# Mutating a nanobody against a RusA-like endonuclease

The target is a Holliday junction resolvase RusA-like endonuclease from Alphaproteobacteria.

Target sequence: MTITLLGEPKSTSHIYHYHCKFGRPAGYMTAAGKALKEDYQWQARSQWSGPPLAGPLCVEVTLFFGTRRKADIDNFNKLWADALTGIAYEDDSQIERLTIVKGYDKARPRVEVALSPLVG

Starting nanobody, numbered sequentially along the chain: EVQLVESGGGLVQPGGSLRLSCAASGSSVSSYPNAWYRQAPGKGRELVAGIFTDGGTKYADSVKGRFTISRDNAKNTLYLQMNSLRPEDTAVYYCAFYIYDTSLRLLLAYWGQGTLVTVSS

Here is the predicted structure of the unmutated complex.
């Protein structure tokens, strides 16, 4: 099953502030990050029918950036994974295999998330 | 072809109200999820409110309790009632239809040209 999330992919550091590594928690989501998560949830719920998938999952995510730039693609996964919680799956800990692919699409920057059960 | 035309924007004082309309043609407002987005100068476009085909709604936290999304299927029109307006609500407001083409596995977004809302004393 595949979900498309339109919009420029944003890194975890753009979405969250992590303060006080000095024994005090915790990240909090920026206003821009919260707005983008709400947008992603709206888009995902518009595409997803039926209940969240149960059990362990394989996920392939393709990050389509709107510009050709250097990006640490492992830093762009927190937002889509959080946004799909409660929609495509109940908990992102169900993701036991994750493949991250970098792409480019100036006209339609987006995140494409392909989900399937992990069998065996 | 889907065409969306927004209207109802304008200049309003803080605390005031406006009602935005989005007249749709080429598709029914009841057939697909519909949404209002806004874009303030120098900022990205953000979701304001959405309405699902089953009538369920979602609001951005920044507008909850002040804005109401609705649609009139007979007039094929999407509405956004905006109350208790604040200067930070100043933006160009866009309506959007999201159409998922299952045969192409492709999400398509259709947008209007936008209507400007300015909240200023």
């Amino acid at each position: 099953m595949t979900i498309t999330l339109l919009g420029e992919p944003k890194s975890t550091s753009h979405i969250y502030h992590y303060h006080c590594k000095f024994g005090r928690p915790a990240g909090y989501m920026t206003a821009a990050g919260k707005a983008l998560k709400e947008d992603y949830q709206w888009q995902a719920r518009s595409q997803w029918s039926g209940p969240p998938l149960a059990g362990p999952l394989c996920v392939e995510v393709t990050l389509f950036f709107g510009t050709r730039r250097k990006a640490d693609i492992d830093n762009f996964n927190k937002l889509w994974a959080d946004a799909l919680t409660g929609i495509a799956y109940e908990d992102d800990s169900q993701i036991e295999r994750l493949t991250i692919v970098k792409g480019y699409d100036k006209a339609r920057p987006r995140v494409e998330v392909a989900l399937s059960p992990l069998v065996g | 072809e889907v065409q969306l035309v927004e209207s109802g924007g304008g200049l309003v004082q803080p605390g005031g109200s406006l009602r935005l309309s989005c007249a749709a043609s080429g598709s029914s407002v009841s057939s697909y999820p519909n949404a209002w987005y806004r874009q303030a100068p120098g900022k990205g476009r953000e979701l304001v409110a959405g309405i699902f085909t089953d009538g369920g709604t979602k609001y951005a936290d920044s507008v909850k309790g002040r804005f109401t999304i609705s649609r009139d299927n007979a007039k094929n029109t999407l509405y956004l009632q905006m109350n208790s307006l604040r200067p930070e609500d100043t933006a160009v407001y866009y309506c959007a239809f999201y159409i998922y083409d299952t045969s192409l596995r492709l999400l398509l977004a259709y947008w209007g040209q936008g209507t400007l809302v300015t909240v200023s004393s």

Nothing here was measured at the bench: the structures and all effects on binding are computed predictions.

## Step 1: L106G

L106, in the nanobody's CDR3, only grazes the target's R108. Against the starting design, the predicted binding outcome for L106G is a wash.

The glycine brushes target T4 and R108. Elsewhere, binder F52 picks up target S46 and binder L108 meets target R108, while binder D61 loses its salt bridge to target K34. The leucine probably contributes little, and the starting sequence remains the working design.

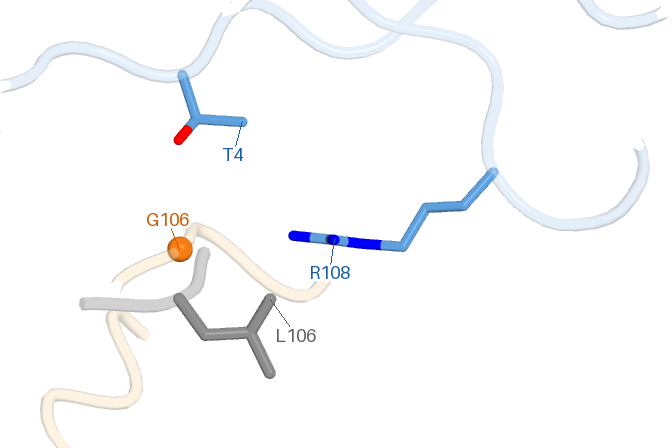
L106G beside target T4 and R108, with the old side chain gray, the new one orange and target residues blue. Throughout, dashed lines are the polar contacts of just the one model drawn; the description keeps to bonds found in a majority of the models.

## Step 2: G50I

G50, in CDR2, makes only glancing contact with the target's W42. The G50I variant's affinity is estimated to be lower than that of the working design.

The variant cannot be placed reliably on the target. My reading is that glycine leaves room for the tryptophan, which binder P33, A35, L47, F52 and K58 all contact, and that isoleucine crowds it. G50 stays.

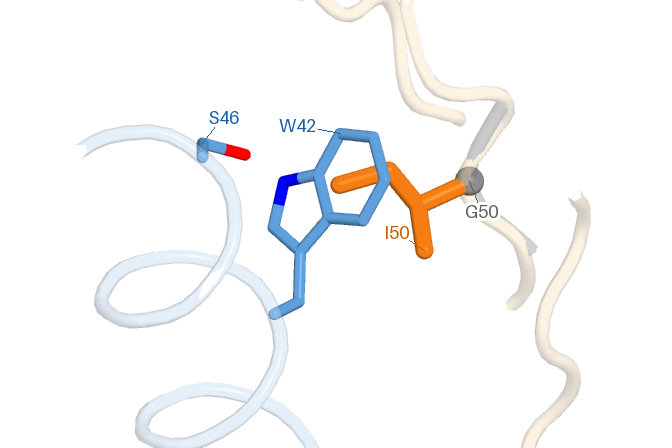
G50I laid onto the earlier design's pose, with target W42 and S46.

## Step 3: Y98G

Y98, in CDR3, rests against Q43 on the target's helical face. Grafting Y98G onto the working design is predicted to loosen its grip.

No dependable pose emerges. Removing the whole side chain probably leaves a hollow at the interface and may make CDR3 more flexible, so the tyrosine is kept.

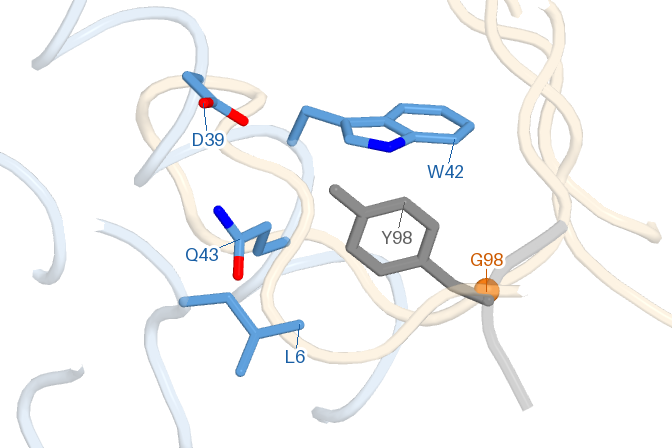
Y98G overlaid on the earlier pose, near target L6, D39, W42 and Q43.

## Step 4: G50T and L107F

Binder G50 skims the target's W42. L107, in CDR3, lies against target T4, L6 and Q47, with a backbone hydrogen bond to R108. In predicted binding, the pair G50T and L107F cedes the advantage to the working design.

The variant's placement is uncertain, and neither mutation is kept. Crowding at position 50 could account for the loss, so this says little about phenylalanine at 107.

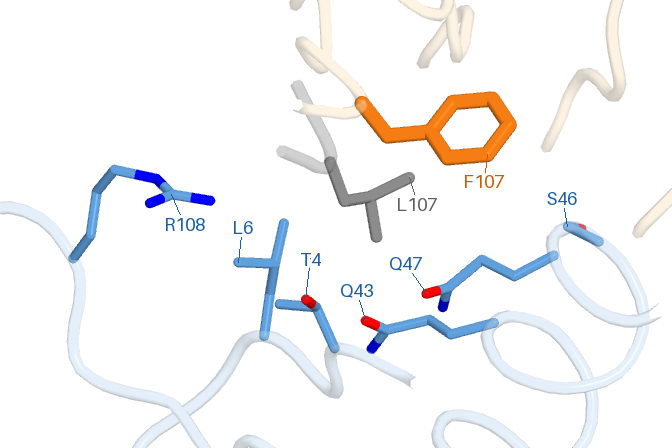
L107F from the double mutant, laid onto the earlier pose, with target T4, L6, Q43, S46, Q47 and R108.

## Step 5: D54S

D54, in CDR2, sits just within reach of the target's R45. Relative to the working design, the computed binding outcome for D54S is a loss.

The complex is no longer well defined. So slight a contact does not explain this, though the aspartate may attract the arginine at a distance or help shape its own loop. D54 stays.

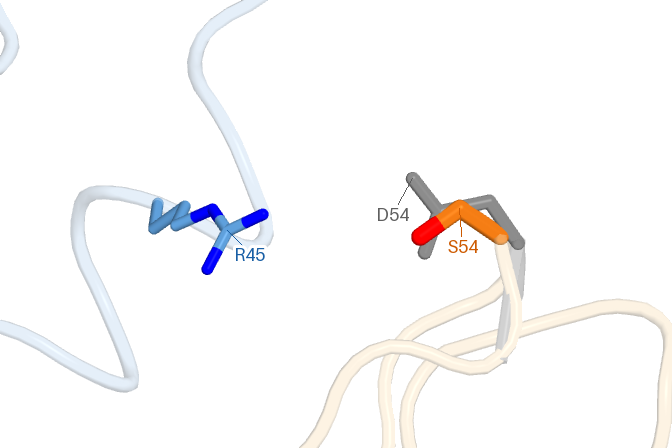
D54S superposed on the earlier pose, beside target R45.

## Step 6: I51W and K58Y

Both sites are in CDR2: I51 hardly reaches the target's W42, while K58 lies against E38 and W42. With I51W and K58Y together, estimated affinity falls below that of the working design.

No trustworthy pose results, and both are dropped. Position 51 usually points into a nanobody's core, where tryptophan could be disruptive, but the two effects cannot be separated here.

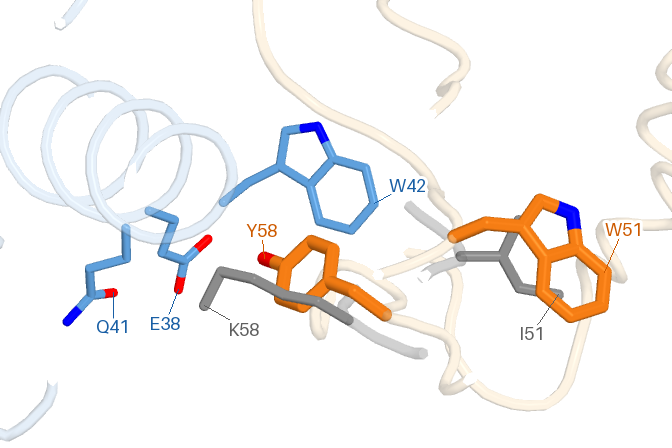
K58Y and I51W, with target E38, Q41 and W42.

## Step 7: Y98S

Y98S replaces the CDR3 tyrosine that leans on the target's Q43. Introducing it is expected to weaken the working design's hold on the target.

As with glycine, the binding mode is unresolved. A small hydroxyl-bearing residue does not stand in for tyrosine, which suggests that the position needs nonpolar bulk. Y98 is retained.

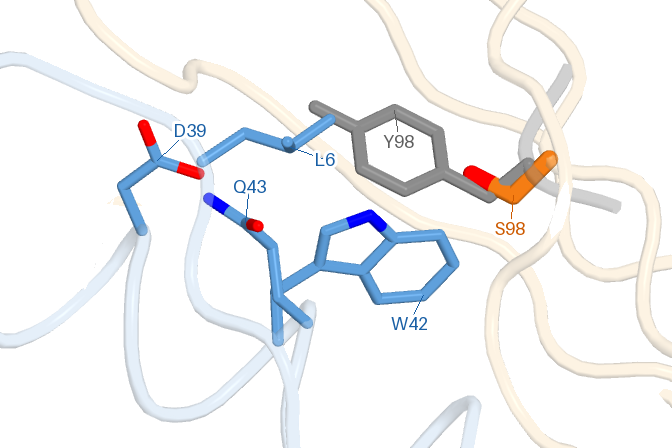
Y98S laid onto the earlier pose, among target L6, D39, W42 and Q43.

## Step 8: K58F

K58F, made alone, replaces the CDR2 lysine that runs alongside the target's E38 and W42. Set against the working design, the variant has a large advantage in predicted binding.

F58 keeps both contacts and adds target Q41. Binder F52 also gains target S46, while binder L107 loses target Q47. The lysine had no salt bridge to E38 to give up, and a flat ring probably covers this part of the helix better without the cost of burying a charge. K58F enters the working design.

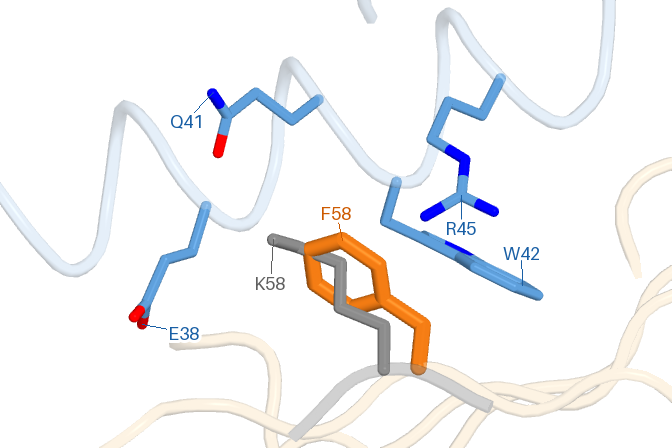
K58F against target E38, Q41, W42 and R45.

## Step 9: L107D

Binder L107 now contacts target T4 and L6 and retains its backbone hydrogen bond to R108. For L107D, the modelled binding outcome is a heavy loss against the working design.

The variant has no convincing pose. Despite the nearby arginine, a short, charged side chain is probably a poor match for the nonpolar surface around target L6. The mutation is discarded.

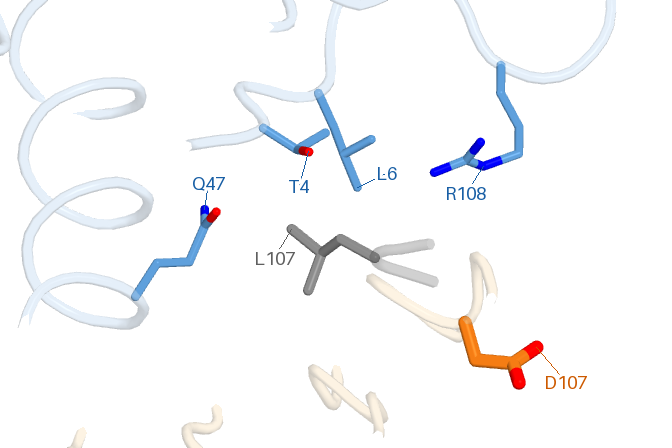
L107D overlaid on the earlier pose, with target T4, L6, Q47 and R108.

## Step 10: F52E

F52, in CDR2, covers the target's W42, R45 and S46. The F52E variant's affinity is estimated to be far below that of the working design.

Its position on the target is poorly defined. Glutamate could in principle pair with R45, but that seems no substitute for a ring lying against the tryptophan and the arginine. F52 stays.

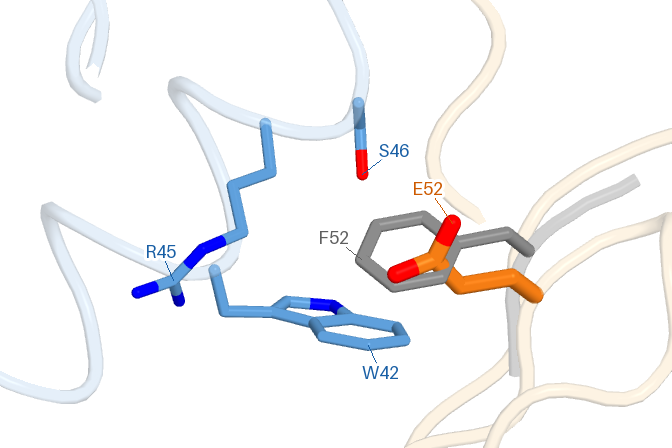
F52E beside target W42, R45 and S46.

## Step 11: G50L

G50L puts a leucine where the binder's glycine just brushes target W42. Adding it to the working design is predicted to loosen its grip severely.

Again there is no reliable pose. Leucine lacks the β-branch of isoleucine and threonine, so the trouble is more likely size than branching. The glycine is kept.

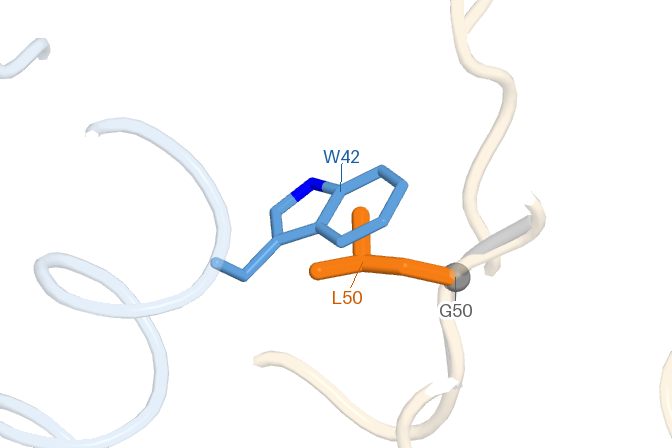
G50L superposed on the earlier pose, next to target W42.

## Step 12: F58L and L107V

Binder F58 contacts target E38, Q41 and W42, while binder L107 meets T4 and L6 and hydrogen-bonds to R108 through the backbone. Comparing F58L plus L107V with the working design, predicted binding favors the working design by a wide margin.

The variant does not settle into a credible pose. Both mutations shrink a contacting side chain while keeping it hydrophobic, so lost surface is a plausible cause, though either could be responsible. Neither is kept.

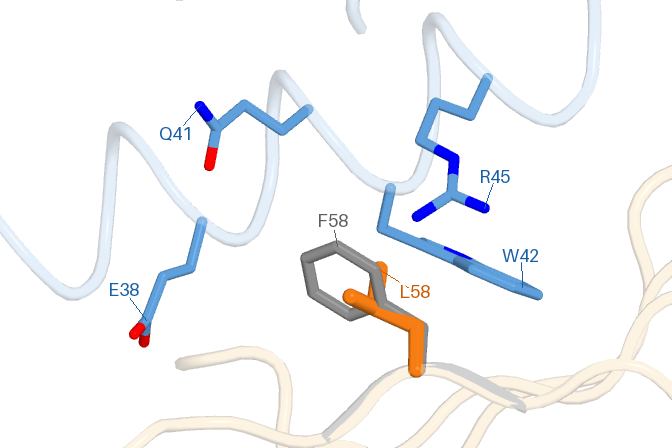
F58L from the double mutant, laid onto the earlier pose, with target E38, Q41, W42 and R45.

## Step 13: F58I and L108V

Binder F58 spans target E38, Q41 and W42, whereas L108, in CDR3, has no consistent contact with the target. The computed binding outcome for F58I with L108V is a large loss relative to the working design.

The pose is uncertain, and both are dropped. I suspect the missing ring at 58, since that is the contacting residue, but L108V could act through the shape of CDR3.

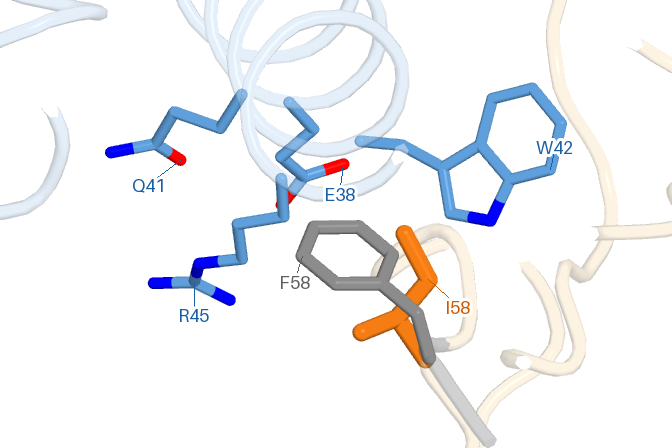
F58I from the double mutant, with target E38, Q41, W42 and R45.

## Step 14: G50N

G50N places a polar amide at the CDR2 glycine that borders target W42. This variant's estimated affinity is much lower than that of the working design.

It too lacks a dependable pose. Polar and nonpolar replacements have now fared poorly alike, which points to a shortage of room or a backbone that needs glycine. G50 remains.

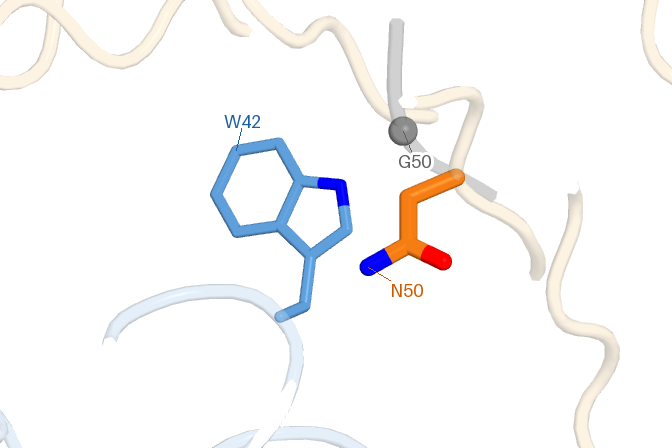
G50N beside target W42.

## Step 15: L107Y

L107Y replaces the CDR3 leucine that contacts target T4 and L6 and makes a backbone hydrogen bond to R108. Grafting it onto the working design is predicted to improve its grip.

Y107 gives up those contacts and lies against target Q47 instead. The contacts alone do not explain the gain, though a broad ring may suit the glutamine's flat amide and let CDR3 sit differently. L107Y is carried forward.

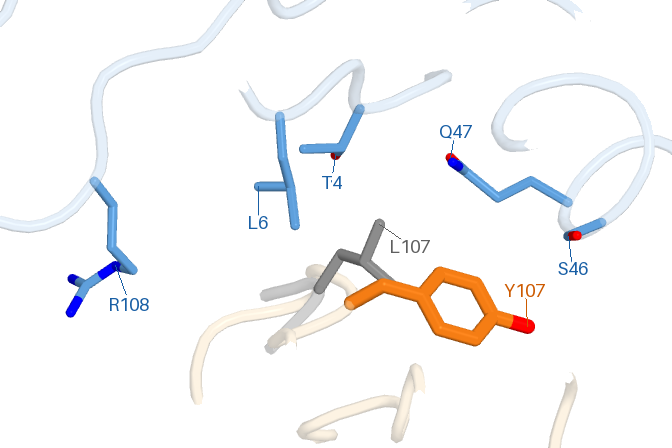
L107Y with target T4, L6, S46, Q47 and R108.

## Step 16: F52W

F52W enlarges the CDR2 ring that sits against target W42, R45 and S46. In modelled binding, the advantage goes to the working design.

W52 keeps all three contacts and even adds a hydrogen bond to S46, so the contacts offer no explanation. Perhaps the larger indole fits less comfortably here. Phenylalanine is retained.

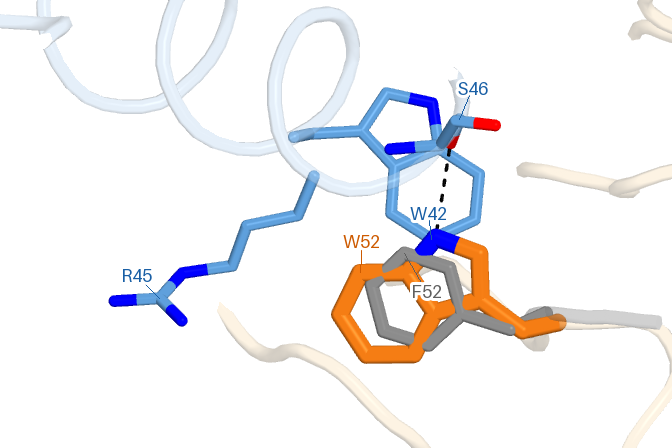
F52W against target W42, R45 and S46.

## Step 17: F58K and A109L

In the working design, F58 now reaches target R45 as well as E38, Q41 and W42, and A109, in CDR3, only grazes target L6. The predicted binding outcome for F58K with A109L is a steep loss.

L109 makes firmer contact with L6, but K58 reaches only E38 and W42. Given step 8, the return to lysine is the likelier cause, and it may mask any benefit at 109. Neither mutation is kept.

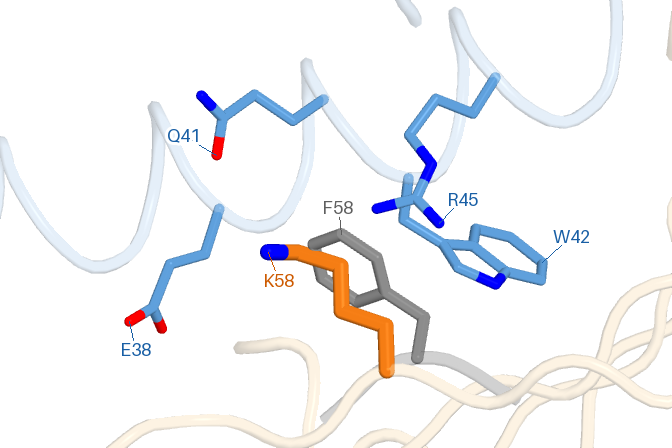
F58K from the double mutant, with target E38, Q41, W42 and R45.

## Step 18: Y98L and A109M

In CDR3, Y98 now rests against the target's L6, which A109 only brushes. With Y98L and A109M, affinity is estimated to be higher than that of the working design.

L98 contacts target W42, and M109 reaches L6, W42 and Q43. Unlike glycine or serine, leucine preserves nonpolar bulk at 98, and the flexible methionine plausibly fills the space between the target's strand and helix. Neither was tried alone, so the credit belongs to the pair, and both are kept.

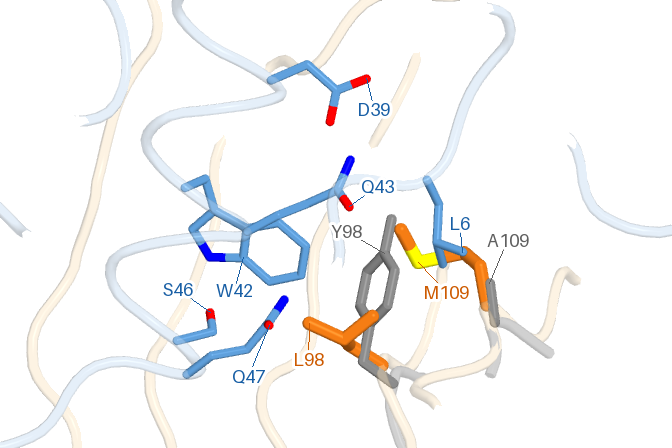
Y98L and A109M among target L6, D39, W42, Q43, S46 and Q47.

## What the target wants from a binder

The best design carries K58F, Y98L, L107Y and A109M. It is predicted to bind far better than the starting nanobody, with a confidently modelled interface.

Final sequence: EVQLVESGGGLVQPGGSLRLSCAASGSSVSSYPNAWYRQAPGKGRELVAGIFTDGGTFYADSVKGRFTISRDNAKNTLYLQMNSLRPEDTAVYYCAFLIYDTSLRLYLMYWGQGTLVTVSS

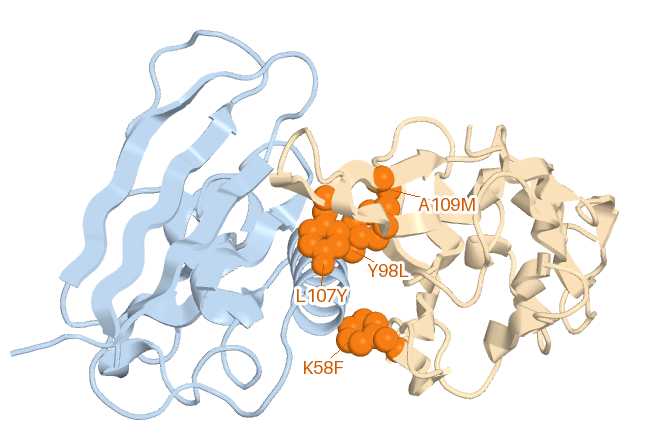
The whole final complex, with the target pale blue, the binder pale orange and side chains that differ from the start as orange spheres.

Above all, the predictions favor a nonpolar enclosure for the target's W42, supplied here by binder P33, A35, L47, F52, F58, L98 and M109. Phenylalanine is the preferred residue among those tried at both 52 and 58, where the rings also cover target R45 and S46, and E38 and Q41, respectively. Position 50 does best as glycine, and 54 does better as aspartate than serine.

In CDR3, they favor leucine at 98 paired with methionine at 109, which bridges target L6, W42 and Q43, and tyrosine at 107 against target Q47. Binder L108 contacts target R108, while the side chain at 106 appears dispensable.

The framework supplies polar contacts: binder Y37 hydrogen-bonds to target D39, and binder D61 forms a salt bridge with target K34 and a backbone hydrogen bond to E38, despite their like charges. These positions were never mutated, so their importance is untested.

The predictions argue against adding a side chain at 50, shrinking 98 to glycine or serine, enlarging 52 to tryptophan, or replacing the ring at 58, although the aliphatic substitutions there came with second mutations. They also disfavor glutamate at 52, lysine at 58 and aspartate at 107, even though each has an opposite charge nearby on the target. At those three positions, a well-fitting aromatic ring appears to matter more than charge pairing.